# Side-chain substitutions in a minibinder against a bacterial ASCH domain

A surface rich in carboxylates is well hydrated, and a protein that covers it must compensate for the water it displaces. The site considered here, on a bacterial ASCH domain-containing protein, mixes such acidic groups with nonpolar side chains and exposed backbone. The problem is to match all three with an 85-residue minibinder. All structures and changes in binding described here come from computation, not from experiment.

Target sequence: MNQQTKIEQFWQSYLATLSAGEPSRSLTYVVDQFADTPEAATKVGKLVRDGVKTTTSSLVWGLEEIGEALPAVGQIELIVDGQGEPLCIIEVTDVEIKPFNAVDAQFAFDYGEGDRTLAGWLRDNWDFYARWCIEIGRTPSETMPIAFQRFRVLYP

Starting binder: MDKTFELEAKRRNVIYDVSISREEFDDNRYAIIKFNSRLAGSKYSRPRSIRIPLDDEADDDEFDAIVDAVKDYFRARGFEVDEVE

In the starting model, the binder's fourth strand pairs with the target strand at Y29 and V31, while binder R46 and R48 form salt bridges with target D32 and E68. On one flank, binder F25 and Y30 meet the helix bearing target E8. On the other, binder R11, V14, Y16 and Y73 gather around target residues 64 to 67.

Each step makes substitutions in the incumbent, the best design so far, and is judged against it.

## Step 1: F25P

F25P is predicted to be tolerated, and the incumbent stays. The phenyl ring on the binder's second strand lies against target E8, whereas proline makes no lasting contact. Binder N28 also loses its hydrogen bond to target R25, but binder Y30 gains one to target W11 and touches target Y29, which may compensate.

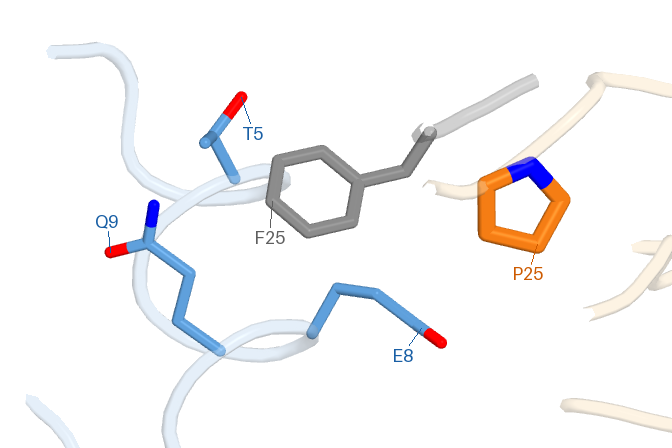
F25P near target T5, E8 and Q9, with the old side chain in gray, the new one in orange and target residues in blue. Here and below, any dashes link polar atoms that lie close in one sampled model; the text counts only contacts that most of the models share.

## Step 2: I32Y

With I32Y, predicted affinity falls. Isoleucine on the third strand only grazes target Q4. Tyrosine rests against it and hydrogen-bonds to target E8, while binder R51 leaves target V31 for the backbone of target R25 and L27. The larger ring may disturb its neighbors more than its new contacts repay. The substitution is dropped.

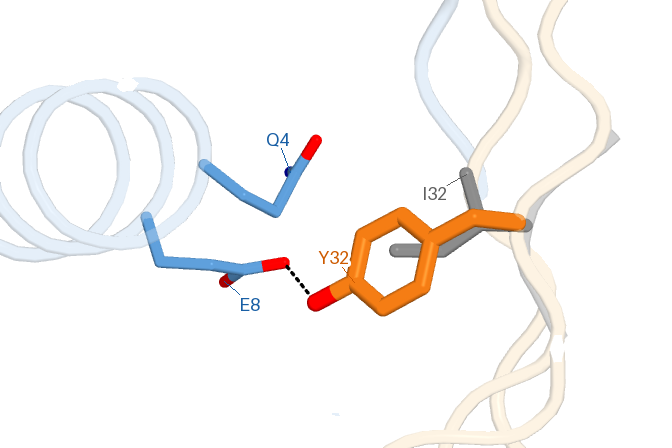
I32Y beside target Q4 and E8.

## Step 3: S37T, R51E and I52V

Predicted binding is essentially unchanged by S37T, R51E and I52V, so none is kept. T37 adds contact with target I66, and V52 is as marginal to target T28 as isoleucine was. Despite the reversed charge, E51 retains arginine's hydrogen bond to target Q4, its backbone pairing with target Y29 and its contact with target Y29 and V31. A positive charge therefore seems unnecessary at this fourth-strand position.

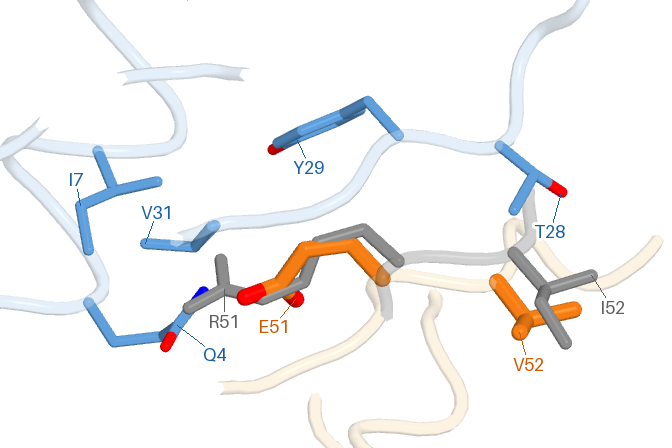
R51E and I52V with target Q4, I7, T28, Y29 and V31.

## Step 4: R46K

R46K is also predicted to be tolerated, without displacing the incumbent. Arginine on the fourth strand bridges target D32 and E68, but lysine, with its compact amino group, only brushes these residues and target Q33. The salt bridges may be worth little, or a nearby positive charge may suffice.

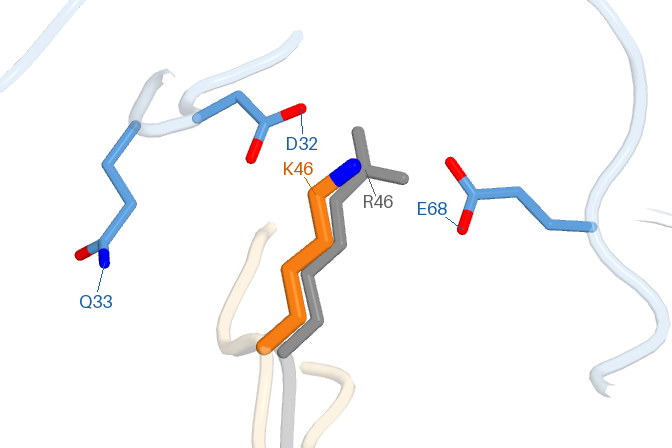
R46K near target D32, Q33 and E68.

## Step 5: Y44I and R46Y

The pair Y44I and R46Y is computed to be unfavorable and is discarded. Loop residue 44 loses its light contact with target I66 and W132. Y46 forms no salt bridges and merely skims target Q33 and D36. Since lysine gave up those bridges without penalty, the likelier causes are loss of the charge itself, loss of the ring at 44, or both.

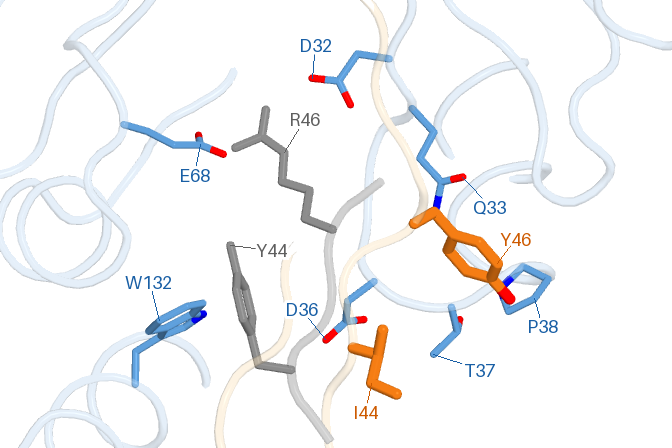
Y44I and R46Y amid target D32, Q33, D36, T37, P38, E68 and W132.

## Step 6: N13Q and R51Q

N13Q with R51Q ranks about level with the incumbent, which remains. Loop residue 13 gives up a faint contact with target E65. Q51 loses the hydrogen bond to target Q4 and the contact with target V31, but still pairs with and leans on target Y29. Arginine's long reach appears dispensable here.

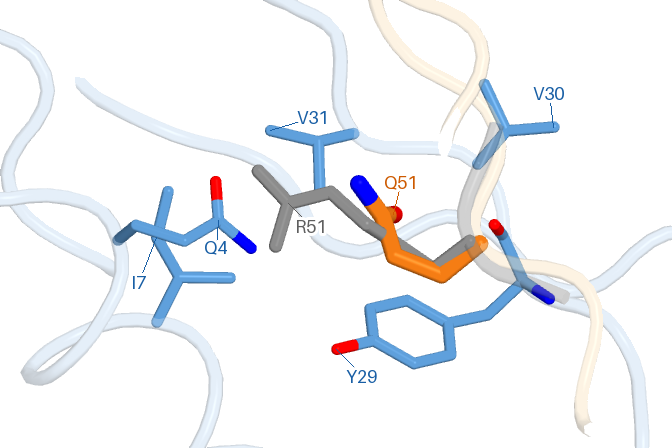
R51Q with target Q4, I7, Y29, V30 and V31.

## Step 7: R48K

R48K leaves predicted affinity about where it was and is not adopted. Arginine on the fourth strand forms salt bridges with both target D32 and E68. Lysine keeps the bridge to E68 and lies along target V30 and D32, so nonpolar contact from its methylene chain may offset the lost ion pair.

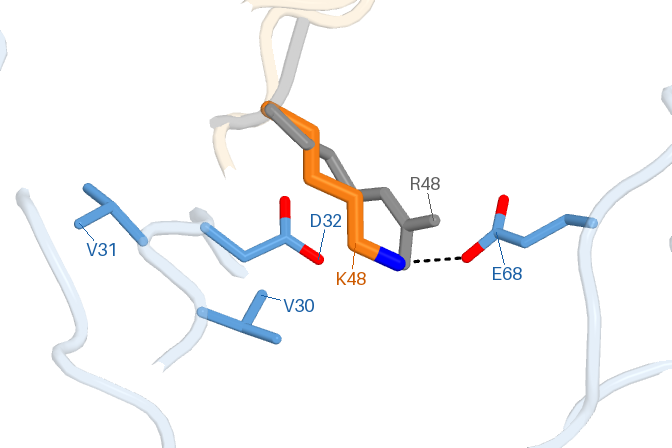
R48K among target V30, V31, D32 and E68.

## Step 8: D26G, R48K and R51V

When D26G, R48K and R51V are combined, predicted affinity rises sharply, and this design becomes the incumbent. K48 makes the same contacts as in step 7. V51 keeps the backbone pairing and side-chain contact with target Y29 while releasing target Q4 and V31, and binder F25 and I32 now settle against Q4. Loop residue 26 has no lasting contact before or after.

Because R48K alone was neutral, the gain probably involves one or both of the other substitutions. Branched valine suits a strand, while glycine may ease a turn and removes a negative charge from a binder facing an acidic site. These possibilities cannot be separated here.

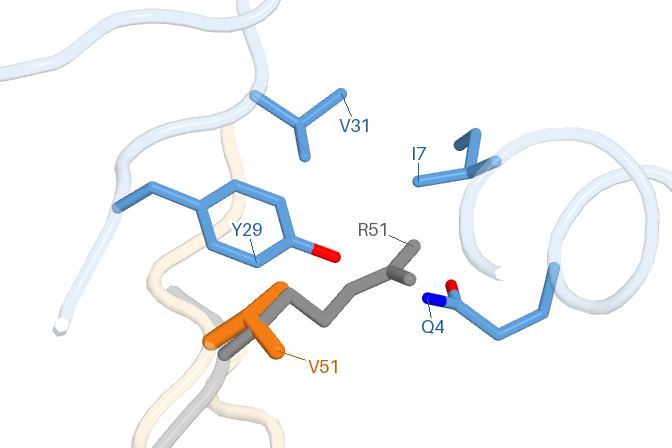
R51V with target Q4, I7, Y29 and V31.

## Step 9: Y16M

Y16M is predicted to be advantageous and is carried forward. Tyrosine on the second strand covers target I66 and hydrogen-bonds to its backbone, whereas methionine hardly reaches it. Binder F79 gains contact with I66, and binder R77 leaves target G67. Removing the ring may let neighboring residues fit better, although the contacts alone do not explain the gain.

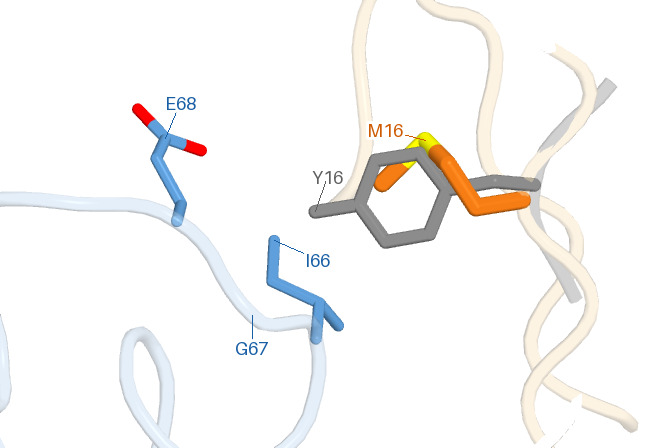
Y16M beside target I66, G67 and E68.

## Step 10: I32L

The conservative I32L ranks worse, so isoleucine stays. Both isomers touch target Q4. With leucine, however, binder F25 moves from Q4 toward target Q9 and Q12, and binder N28 and Y30 lose their hydrogen bonds to target E8. Together with I32Y, this suggests that isoleucine's shape helps position the residues facing this helix.

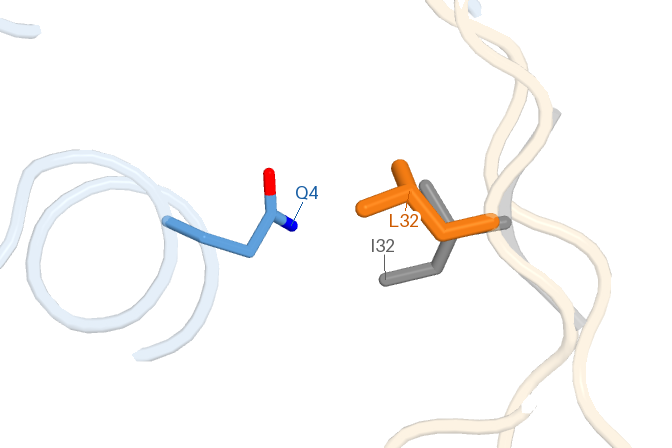
I32L next to target Q4.

## Step 11: V51M and F74L

Predicted binding is reduced by V51M with F74L, and both are set aside. M51 engages target Y29 just as valine does. In the binder's helix, L74 loses phenylalanine's slight contact with target G67, and elsewhere binder R11 loses its hydrogen bond to the backbone of target E64. Weaker strand preference at 51 or altered packing around 74 could be responsible.

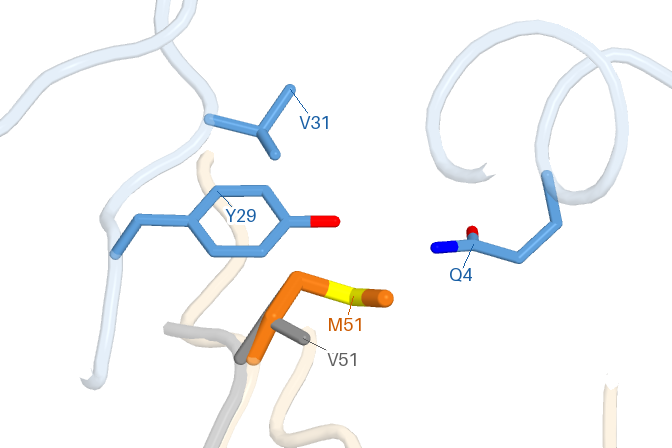
V51M with target Q4, Y29 and V31.

## Step 12: M16N and Y44W

M16N and Y44W together are computed to be favorable, giving a new incumbent. The small amide of N16 restores a hydrogen bond to the backbone of target I66. Y44, which by now lies against target F128, W132 and E135, gives way to a broader indole spanning target D36, I66 and W132. Binder S37 also meets I66. The pair plausibly satisfies both the polar backbone and the nonpolar side chain of I66, but neither substitution can be credited alone.

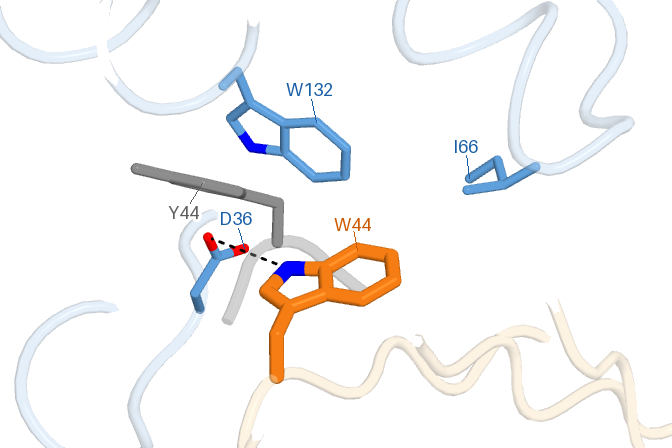
Y44W with target D36, I66 and W132, the old binder being laid onto the new pose.

## Step 13: V14K and Y73D

V14K with Y73D is predicted to be damaging and is rejected. On the second strand, lysine exchanges valine's contact with target E65 and I66 for a salt bridge to target E68. In the helix, aspartate loses tyrosine's contact with target G67 and its hydrogen bonds to the backbone of target G67 and A69. Binder N16, S37 and W44 all disengage from I66. The new ion pair apparently cannot make up for this loosening.

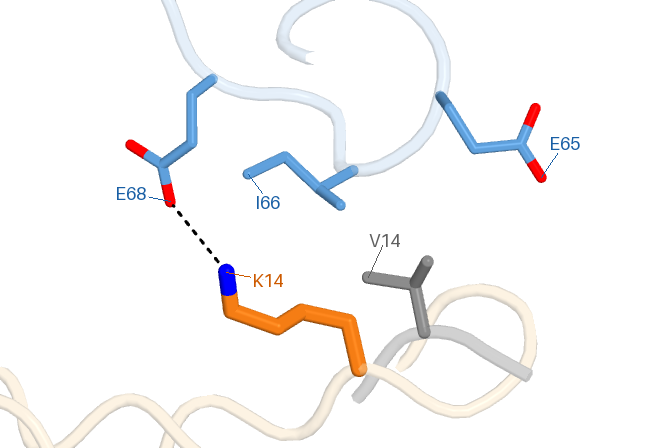
V14K near target E65, I66 and E68.

## Step 14: R11F, L39H and S49T

The set R11F, L39H and S49T ranks worse, leaving the incumbent in place. On the first strand, phenylalanine cannot replace arginine's hydrogen bonds to the backbone of target E64 and E65, and binder R12 loses its salt bridge to E65. H39 on the third strand lacks leucine's contact with target W132, which binder W44 also leaves. T49 preserves serine's pairing and contact with target V31, so suspicion falls mainly on the other two substitutions.

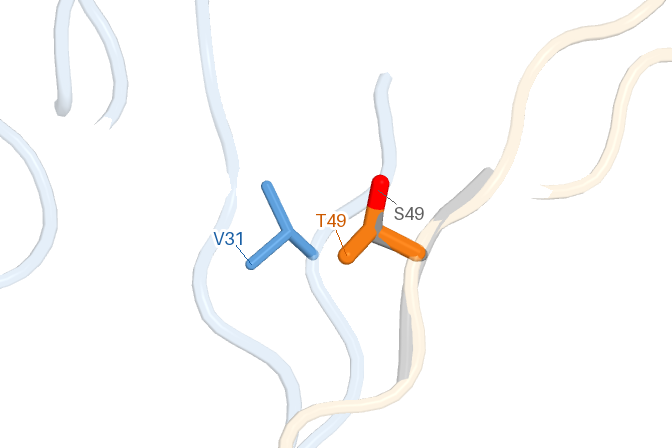
S49T beside target V31.

## Step 15: N13E and P53G

Predicted affinity falls steeply with N13E and P53G, and neither is retained. Proline on the fourth strand fits against target R25, S26, L27 and T28, whereas glycine offers only a backbone hydrogen bond to L27. E13 loses asparagine's faint contacts with target E65 and E135, perhaps through repulsion. The binder shifts, R11 and R12 release their target partners, and binder E23 comes close to the like charge of target E8. Either substitution could start this rearrangement.

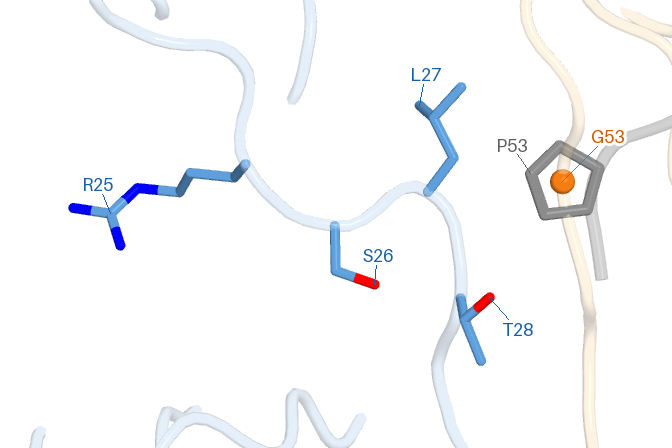
P53G along target R25, S26, L27 and T28.

## The resulting design

The best design is that of step 12, carrying Y16N, D26G, Y44W, R48K and R51V relative to the start. It ranks far better than the starting binder in predicted binding, and its interface is modelled with confidence.

Final binder: MDKTFELEAKRRNVINDVSISREEFGDNRYAIIKFNSRLAGSKWSRPKSIVIPLDDEADDDEFDAIVDAVKDYFRARGFEVDEVE

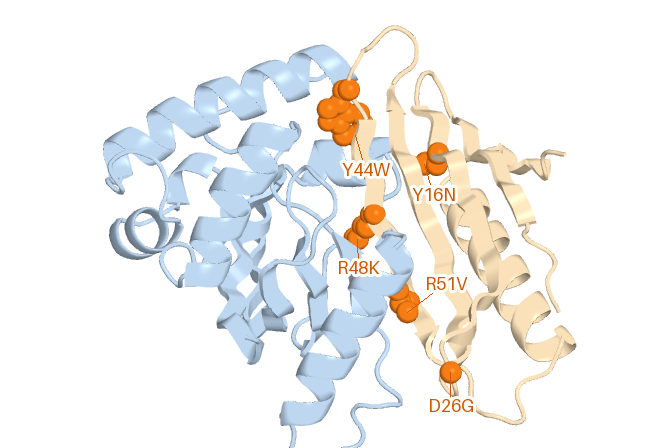
The final complex, with the target in pale blue, the binder in pale orange and side chains that differ from the start as orange spheres.

## What the predictions favor

The modelled interface centers on backbone pairing of binder residues 49 and 51 with target V31 and Y29. Position 51 accepts varied side chains, with valine in the best design. Beside this pairing, the predictions favor positive residues at 46 and 48 facing target D32 and E68, and proline at 53 against the target loop.

Around target I66 and W132, they favor nonpolar V14 and L39 and a large aromatic at 44. The neighboring target backbone is best served by hydrogen-bond donors: R11, a compact N16 and Y73. Facing the target helix, they favor isoleucine at 32 against Q4, with N28 and Y30 bonding to E8.

Tyrosine and leucine at 32 are disfavored. On the less certain evidence of combined substitutions, so are charges at 14 and 73, an acid at 13, glycine at 53, and loss of the side-chain character at 11, 39, 44 and 46. An added hydrogen bond or salt bridge is a poor trade when it unsettles the surrounding fit.